# Nanobody variants against prefoldin subunit 2

The target is prefoldin subunit 2 from Ochrophyta.

Target sequence: MTDSTSPPPSQQQVIQTFKQMENECRQFVTKISELEQERNEHDLVIKTLTPLPKERKAFRLVGGVLVERSVETVLPSVQENRENLVKVLTNLNDMLEKRSKETYEFKVKFNIKTEEEAKQEQKRMQEQGA

Starting nanobody, numbered sequentially rather than by an antibody scheme: QVQLQESGGGLVQPGGSLRLSCAASGSTSNIFRMGWYRQDPGKGRELVALIYNNGIIKYAGSVKGRFTISRDNAKNTVYLEMSSLKPEDTAVYYCNAKVLLPSFPFEDFWGQGTQVTVSS

A model of the two together, with the target as the first chain:
């Protein structure tokens, strides 16, 4: 009967897992940047609509369809969406910090060196051997 | 590389106020967020407050409503306004900056710490 204890991961599996963790962190960074831009666009709309008369015509995207509304209808909706974006961004910030900590701990646990670190170590060895 | 210089700690009576400052220098353009942690002897560092580069702020529950974090982007300086101070706020306060690097997620930079003591 085969041993029920799992073998340790190979060096190739460790490196592949680490690169996947790094890529997940970069995906969070990209998503955060995209939503920050969307929030800034909402802030601009709010700034533009706030001084206008409430009856003034304004447009809103509803389920992919552009709908004519008034400022008094659109402004609270844009403000609510802006607040929801902040909540999502806060959660994404927390997720990125957690995942980046896990990625760092994994790197330390398996003594993984980045390409930059490996190049510097190799350069240093060549200088000592020369 | 980011260097953090803290100031503003000291001795204060319960109910008093203090303002901590943390000036960041060096390669500050990649800072993802800055914040304050505090530490009692023999314990781990406890989060106090964070401010992200996009302006989102987060507080520990124990200081919410009493402490205010703010940032002066022109000076790369973060402030912690502490009010209604209690003896349990006594600790060494550390400034922290998390920096996003291209080759891996984050690098942490810490200040030297500044003592805050709240006592009669």
């Amino acid at each position: 009967m085969t041993d029920s204890t799992s073998p340790p991961p190979s060096q190739q599996q460790v490196i592949q897992t680490f690169k996947q963790m790094e890529n997940e962190c970069r995906q969070f960074v990209t998503k955060i940047s995209e939503l920050e831009q969307e929030r800034n666009e909402h802030d601009l709309v709010i700034k533009t609509l706030t001084p206008l008369p409430k009856e003034r015509k304004a447009f809103r995207l509803v389920g992919g369809v552009l709908v004519e509304r008034s400022v008094e209808t659109v402004l609270p909706s844009v403000q609510e969406n802006r607040e929801n974006l902040v909540k999502v961004l806060t959660n994404l910030n927390d997720m990125l910090e957690k995942r980046s900590k896990e990625t760092y701990e994994f790197k330390v646990k398996f003594n993984i060196k980045t390409e930059e670190e490996a190049k510097q170590e190799q350069k240093r060895m060549q200088e000592q051997g020369a | 590389q980011v260097q953090l210089q803290e100031s503003g700690g000291g001795l204060v009576q319960p109910g008093g106020s203090l303002r901590l400052s943390c000036a960041a220098s060096g390669s500050t353009s990649n800072i993802f967020r800055m914040g304050w942690y505090r530490q009692d002897p023999g314990k781990g560092r406890e989060l106090v407050a964070l401010i992200y580069n996009n302006g989102i702020i987060k507080y520990a529950g124990s200081v919410k409503g009493r402490f205010t974090i703010s940032r002066d982007n022109a000076k790369n300086t973060v402030y912690l306004e502490m009010s209604s101070l209690k003896p349990e706020d006594t600790a060494v306060y550390y400034c922290n900056a998390k920096v996003l690097l291209p080759s891996f997620p984050f690098e942490d930079f810490w200040g030297q710490g500044t003592q805050v003591t709240v006592s009669s």

All structures and binding effects described here are computed by a model, not measured.

## The CDR2 and CDR3 aromatics and their neighbours

The first variant combines Y52S and F106L, and is predicted to bind much more weakly than the starting nanobody, which serves as the reference. In that reference, Tyr52 of CDR2 lies against the target's Asn93 and Glu97 and hydrogen-bonds to the glutamate, while Phe106 of CDR3 rests on the target's Leu96 and Ser100. With both rings gone, the model cannot place the nanobody reliably. Serine probably lacks the reach of tyrosine, and leucine the flat face of phenylalanine, but their effects cannot be separated.

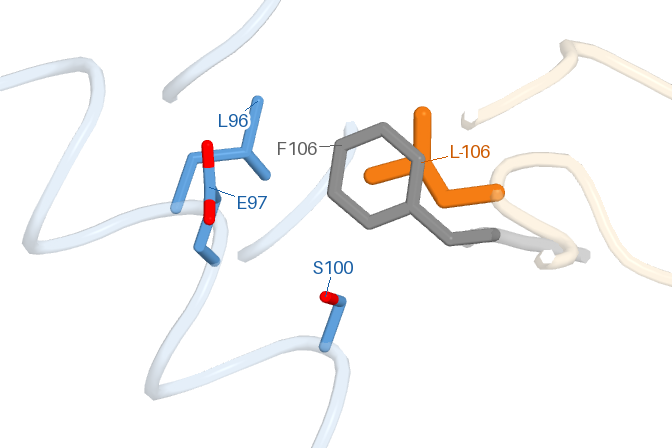
F106L laid onto the reference pose near target Leu96, Glu97 and Ser100, with the old side chain in gray, the new one in orange and target residues in blue. Dashes in these pictures mark polar contacts in a single prediction; a bond that most other predictions lack is treated as absent in the text.

Pairing Y52K with L100F also brings a large predicted loss. The binder's Leu100, in CDR3, makes a hydrophobic contact with the target's Val29 in the reference, whereas the variant has no well-defined binding position. Lysine could in principle pair with the target's Glu97, but it cannot pack as a ring does, and the bulkier phenylalanine may fit poorly beside Val29.

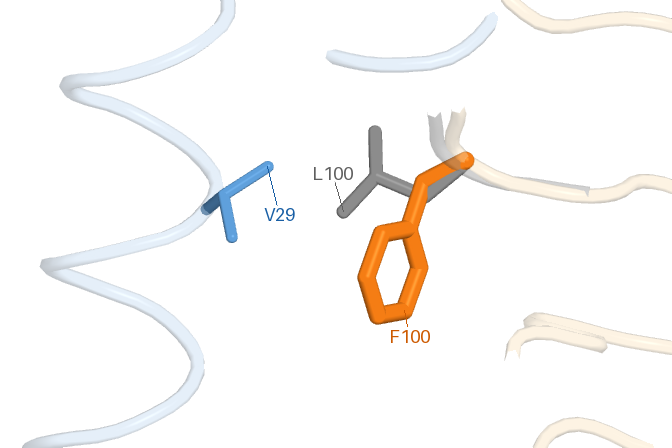
L100F laid onto the reference pose beside target Val29.

On its own, F106E is predicted to diminish binding. The CDR3 ring that covers the target's Leu96 and Ser100 gives way to a carboxylate, and the modelled interface becomes uncertain. A negative charge is probably a poor match for a leucine surface, especially with the target's acidic Glu97 next door.

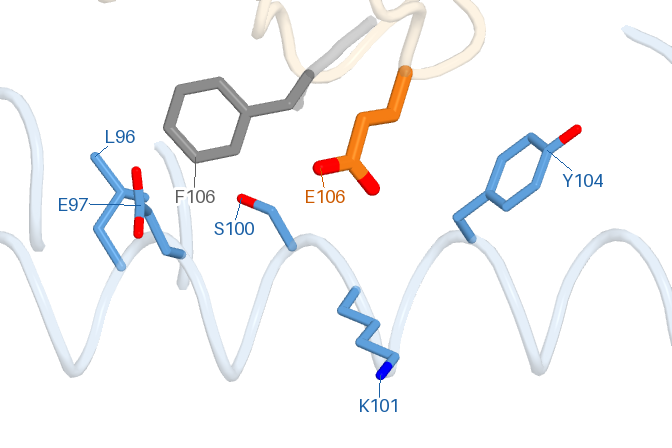
F106E with target Leu96, Glu97, Ser100, Lys101 and Tyr104.

With Y52V and L100F, the nanobody is much less likely to bind, by the model. No dependable arrangement of the two chains emerges. Valine keeps some hydrophobic character at binder position 52, but it is short and cannot hydrogen-bond to the target's Glu97. The larger side chain facing the target's Val29 may contribute too.

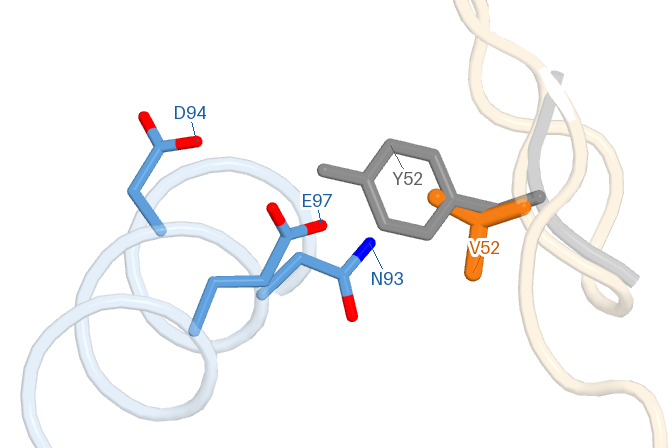
Y52V laid onto the reference pose near target Asn93, Asp94 and Glu97.

R33K together with S103Y is predicted to be highly damaging. In the reference, Arg33 of CDR1 forms a salt bridge with the target's Glu97, and Ser103 of CDR3 only grazes the target's Glu22, Arg26 and Thr114. The variant's contacts cannot be read with confidence. Lysine preserves the charge but lacks arginine's broad hydrogen-bonding tip, while tyrosine demands far more room than serine, so either could be responsible.

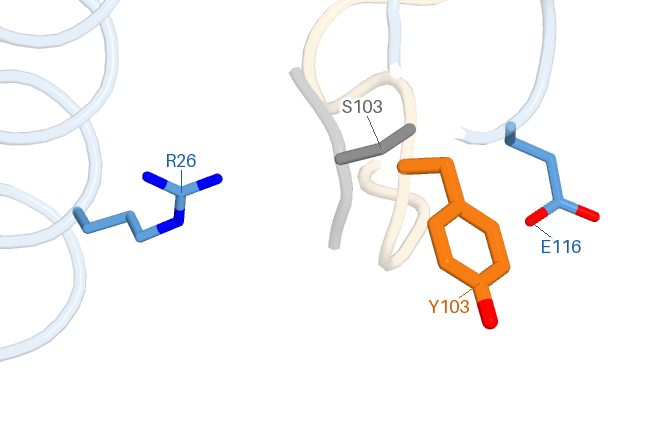
S103Y laid onto the reference pose near target Arg26 and Glu116.

A large predicted loss follows from Y52N and F104H. The binder's Phe104, in CDR3, has only glancing contact with the target's Glu22 and Lys107, and the model does not settle on a position for the variant. Asparagine can form hydrogen bonds, but it probably cannot span the target's Asn93 and Glu97 as Tyr52 does. A cost from the more polar histidine remains possible as well.

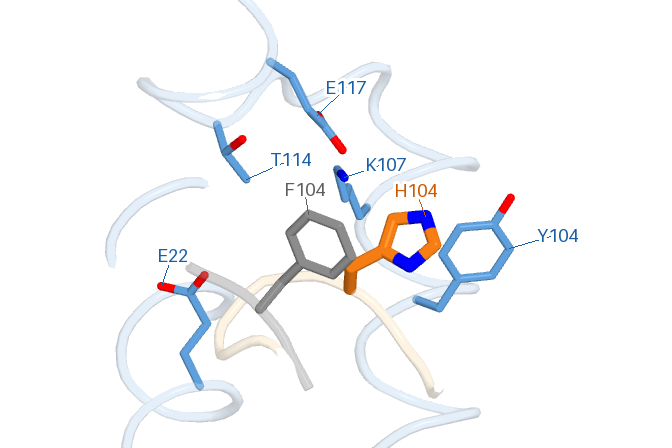
F104H with target Glu22, Tyr104, Lys107, Thr114 and Glu117.

## Around the target's Leu89 and Arg26

The single replacement I56V is predicted to diminish binding sharply. Ile56 of CDR2 sits against the target's Leu89, and with valine the complex is no longer convincingly modelled. Trimming one carbon may loosen that hydrophobic contact in this reference, although the contact alone hardly explains so large an effect.

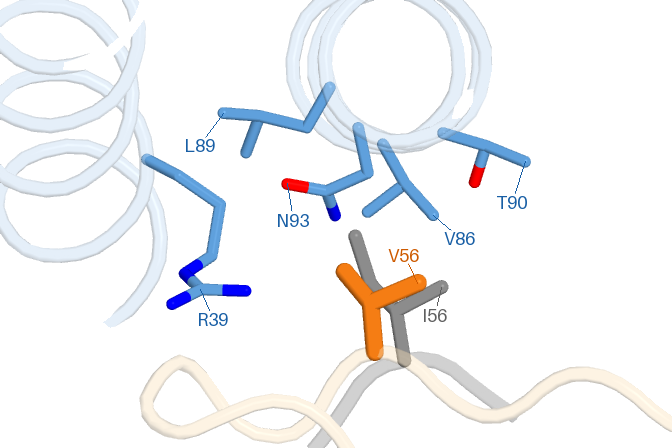
I56V with target Arg39, Val86, Leu89, Thr90 and Asn93.

P102E is predicted to be tolerated, leaving binding about the same. Pro102 of CDR3 has a backbone hydrogen bond with the target's Arg26, and Glu102 keeps it. An interaction made through the main chain can survive a very different side chain, which may be why the change matters so little. It offers no clear advantage and is not carried forward.

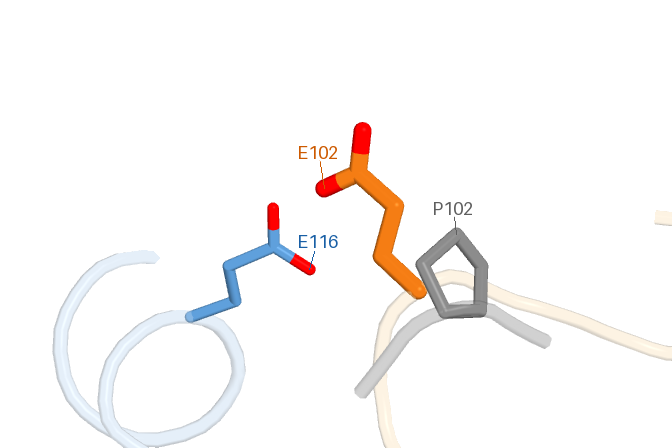
P102E with target Glu116.

## CDR1 and CDR2 along the target's Asp94 and Glu97

The R33S variant is predicted to bind far more weakly. Serine is short and neutral, so it cannot reproduce the salt bridge from the binder's Arg33 to the target's Glu97, and the nanobody's placement becomes doubtful. Because nothing else changes, this points to Arg33 itself as important, probably for both its charge and its reach.

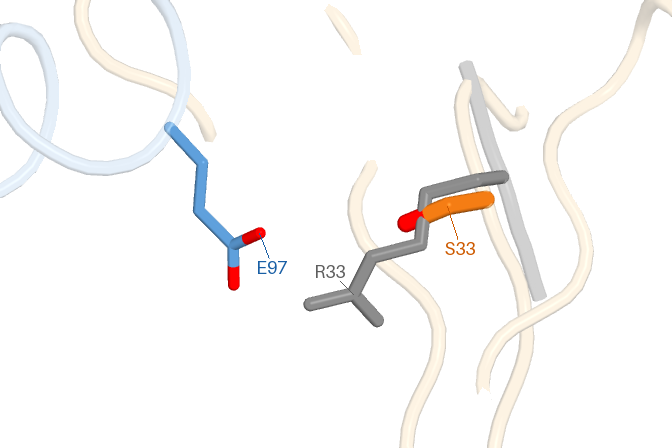
R33S with target Glu97.

Combining F32Y with I56V makes binding much less likely, by the model. In the reference, Phe32 of CDR1 leans on the target's Leu96 and the binder's Ile56 on the target's Leu89, but the variant yields no trustworthy contacts. A hydroxyl may be unwelcome beside leucine. However, I56V alone already gives a large predicted loss, so this result says little about tyrosine.

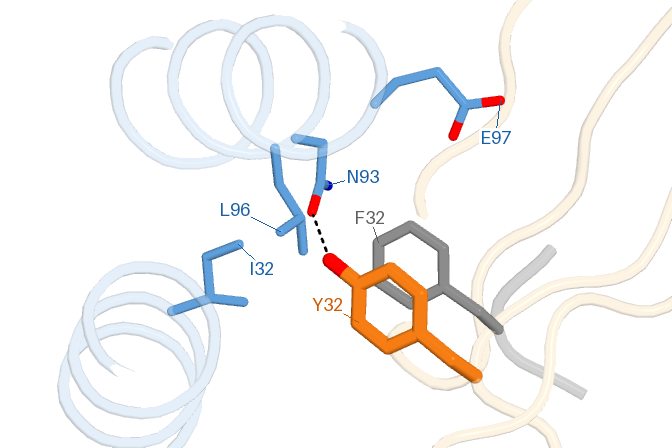
F32Y with target Ile32, Asn93, Leu96 and Glu97.

The CDR2 pair L50Y and Y52G is predicted to be severely damaging. The binder's Leu50 has no lasting contact with the target, while glycine removes the entire side chain that meets the target's Asn93 and Glu97. The binding geometry is left unresolved. A tyrosine two positions away apparently does not stand in for Tyr52, and glycine may also make the loop more flexible.

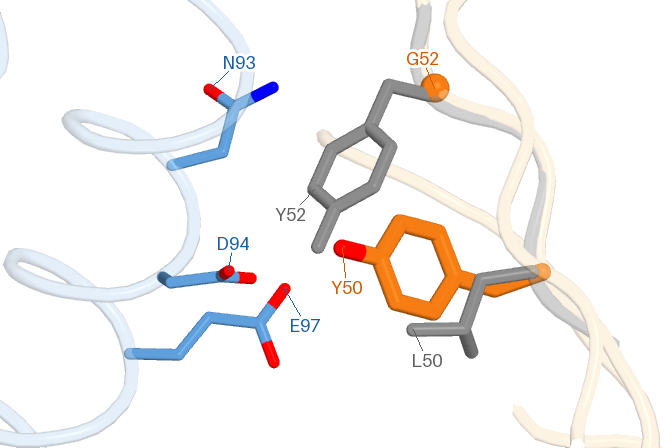
L50Y and Y52G laid onto the reference pose near target Asn93, Asp94 and Glu97.

For Y52P with S103R, the result is again a large predicted loss. Proline gives up Tyr52's ring and its hydrogen bond to the target's Glu97, and it constrains the backbone. Arginine at binder position 103 might reach the target's Glu22, but the model offers no reliable complex to support this. Every variant lacking Tyr52 has fared badly, which suggests that the residue matters, though each also carries a second replacement.

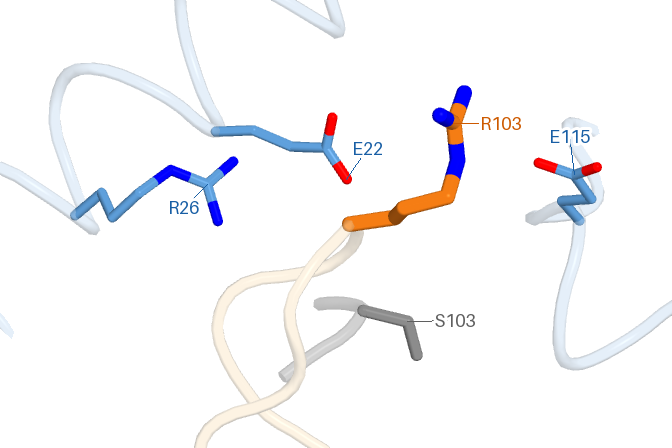
S103R with target Glu22, Arg26 and Glu115.

K58Y alone is predicted to diminish binding greatly. Lys58 of CDR2 forms a salt bridge with the target's Asp94, and with tyrosine there the model is unsure where the nanobody sits. The likely cause is that a neutral ring cannot complement the aspartate's charge. The starting nanobody is still the reference.

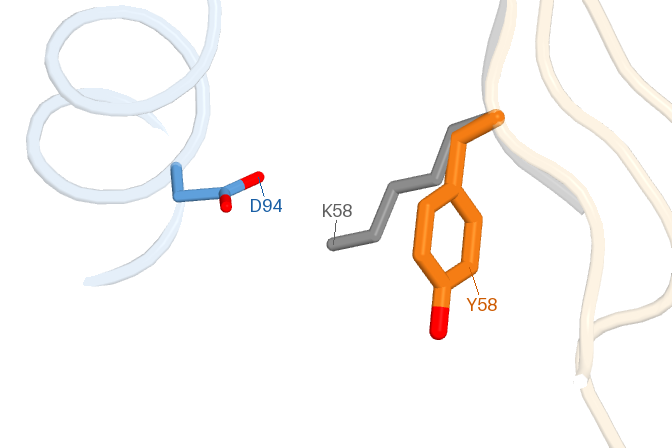
K58Y laid onto the reference pose beside target Asp94.

## The target's Leu89 and Phe18 surfaces

A variant carrying I56V and P105F is predicted to bind much more tightly, and it becomes the reference with both replacements. Pro105 of CDR3 lies against the target's Cys25, Ser100 and Thr103. Phe105 keeps the contact with Thr103 and reaches the target's Phe18, Tyr104 and Lys107, whose rings and long aliphatic stem are natural partners for an aromatic side chain. In CDR2, Val56 meets the target's Thr90 in place of Leu89.

Contacts also appear elsewhere. The binder's Phe32 now touches the target's Asn93, the binder's Asn54 hydrogen-bonds to that same residue, and the binder's Phe104 gains a backbone hydrogen bond with the target's Ser100. Since I56V alone is predicted to be highly damaging, the gain is best attributed to P105F, perhaps because a firmer CDR3 anchor lets the other loops settle differently. Whether valine helps or is merely tolerated in this setting is unknown.

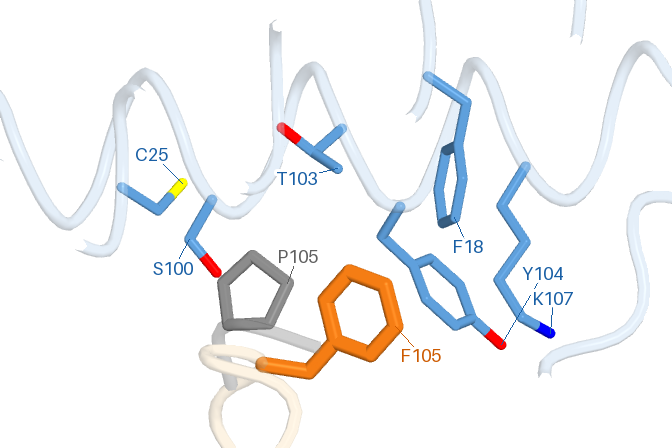
P105F with target Phe18, Cys25, Ser100, Thr103, Tyr104 and Lys107.

Against this new reference, V56Y with F105S produces a large predicted loss. Serine cannot cover the target's Phe18, Thr103, Tyr104 and Lys107 as Phe105 does, and tyrosine may crowd the place where Val56 meets the target's Thr90. No clear binding mode remains. This fits an anchoring role for Phe105 without isolating it, and neither replacement is kept.

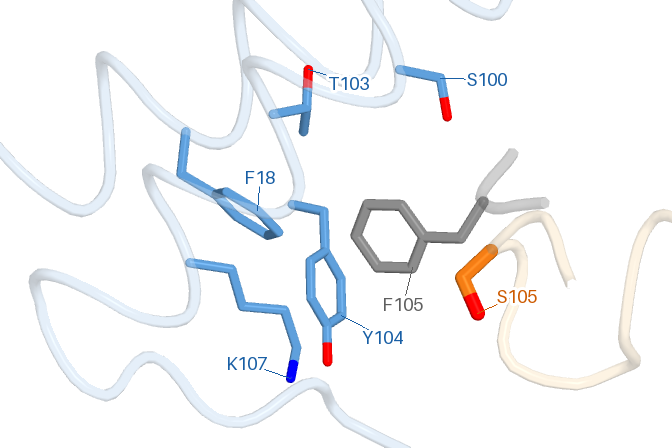
F105S laid onto the reference pose near target Phe18, Ser100, Thr103, Tyr104 and Lys107.

## CDR3 beside the target's Val29

L100S is predicted to boost binding, and this variant becomes the reference. Before the replacement, the binder's Leu100 only brushes the target's Val29, a lighter contact than in the starting nanobody. The serine makes no persistent contact at all. Elsewhere, the binder's Lys98 regains its starting contact with the target's Glu97, while the hydrogen bonds from binder Tyr52 to target Glu97 and from binder Asn54 to target Asn93 disappear.

These contacts do not readily explain the predicted gain. One possibility is that a small polar residue suits the loop better than a leucine with little left to cover.

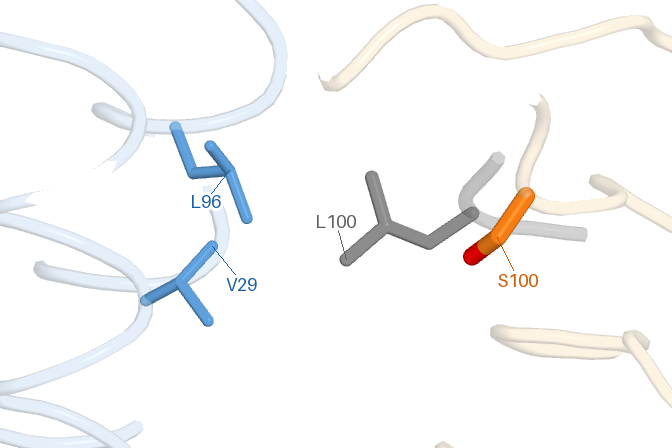
L100S with target Val29 and Leu96.

## The whole interface

The best design overall carries I56V, L100S and P105F. It is predicted to bind much more tightly than the starting nanobody, and its interface is modelled with confidence.

Final sequence: QVQLQESGGGLVQPGGSLRLSCAASGSTSNIFRMGWYRQDPGKGRELVALIYNNGVIKYAGSVKGRFTISRDNAKNTVYLEMSSLKPEDTAVYYCNAKVSLPSFFFEDFWGQGTQVTVSS

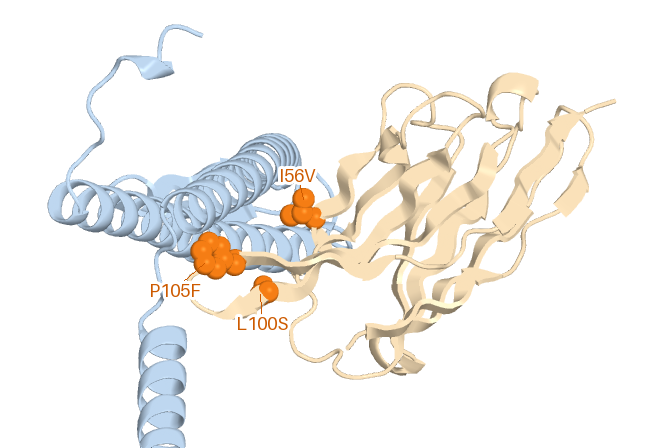
The final complex, with the target in pale blue, the binder in pale orange and the side chains changed by I56V, L100S and P105F as orange spheres.

On this largely helical site, the predictions favor an aromatic stretch in CDR3. The binder's Phe105 has the strongest support, lying against the target's Phe18, Thr103, Tyr104 and Lys107. On either side of it, Phe104 covers the target's Cys25, Arg26 and Val29, and Phe106 covers the target's Leu96, Glu97 and Ser100. Binder position 100 does not need a hydrophobic side chain in this setting, and position 102 tolerates glutamate in the starting nanobody.

The predictions also favor positive charges opposite the target's acids: Arg33 for Glu97 and Lys58 for Asp94. Nearby, the binder's Phe32 rests on the target's Leu96 and Glu97, and Tyr52 on the target's Asn93. The tyrosine's ring may matter more than its hydrogen bond, which the best design lacks. The binder's Asn54, never varied, adds hydrogen bonds with the target's Glu36 and Arg39, while a branched hydrophobic residue at position 56 meets the target's Leu89 and Thr90.

By the model, the changes to avoid in the binder are removing either salt bridge, putting an acid at position 106, shortening Ile56 without Phe105 present and, on evidence from paired replacements only, giving up the rings of Tyr52 or Phe105.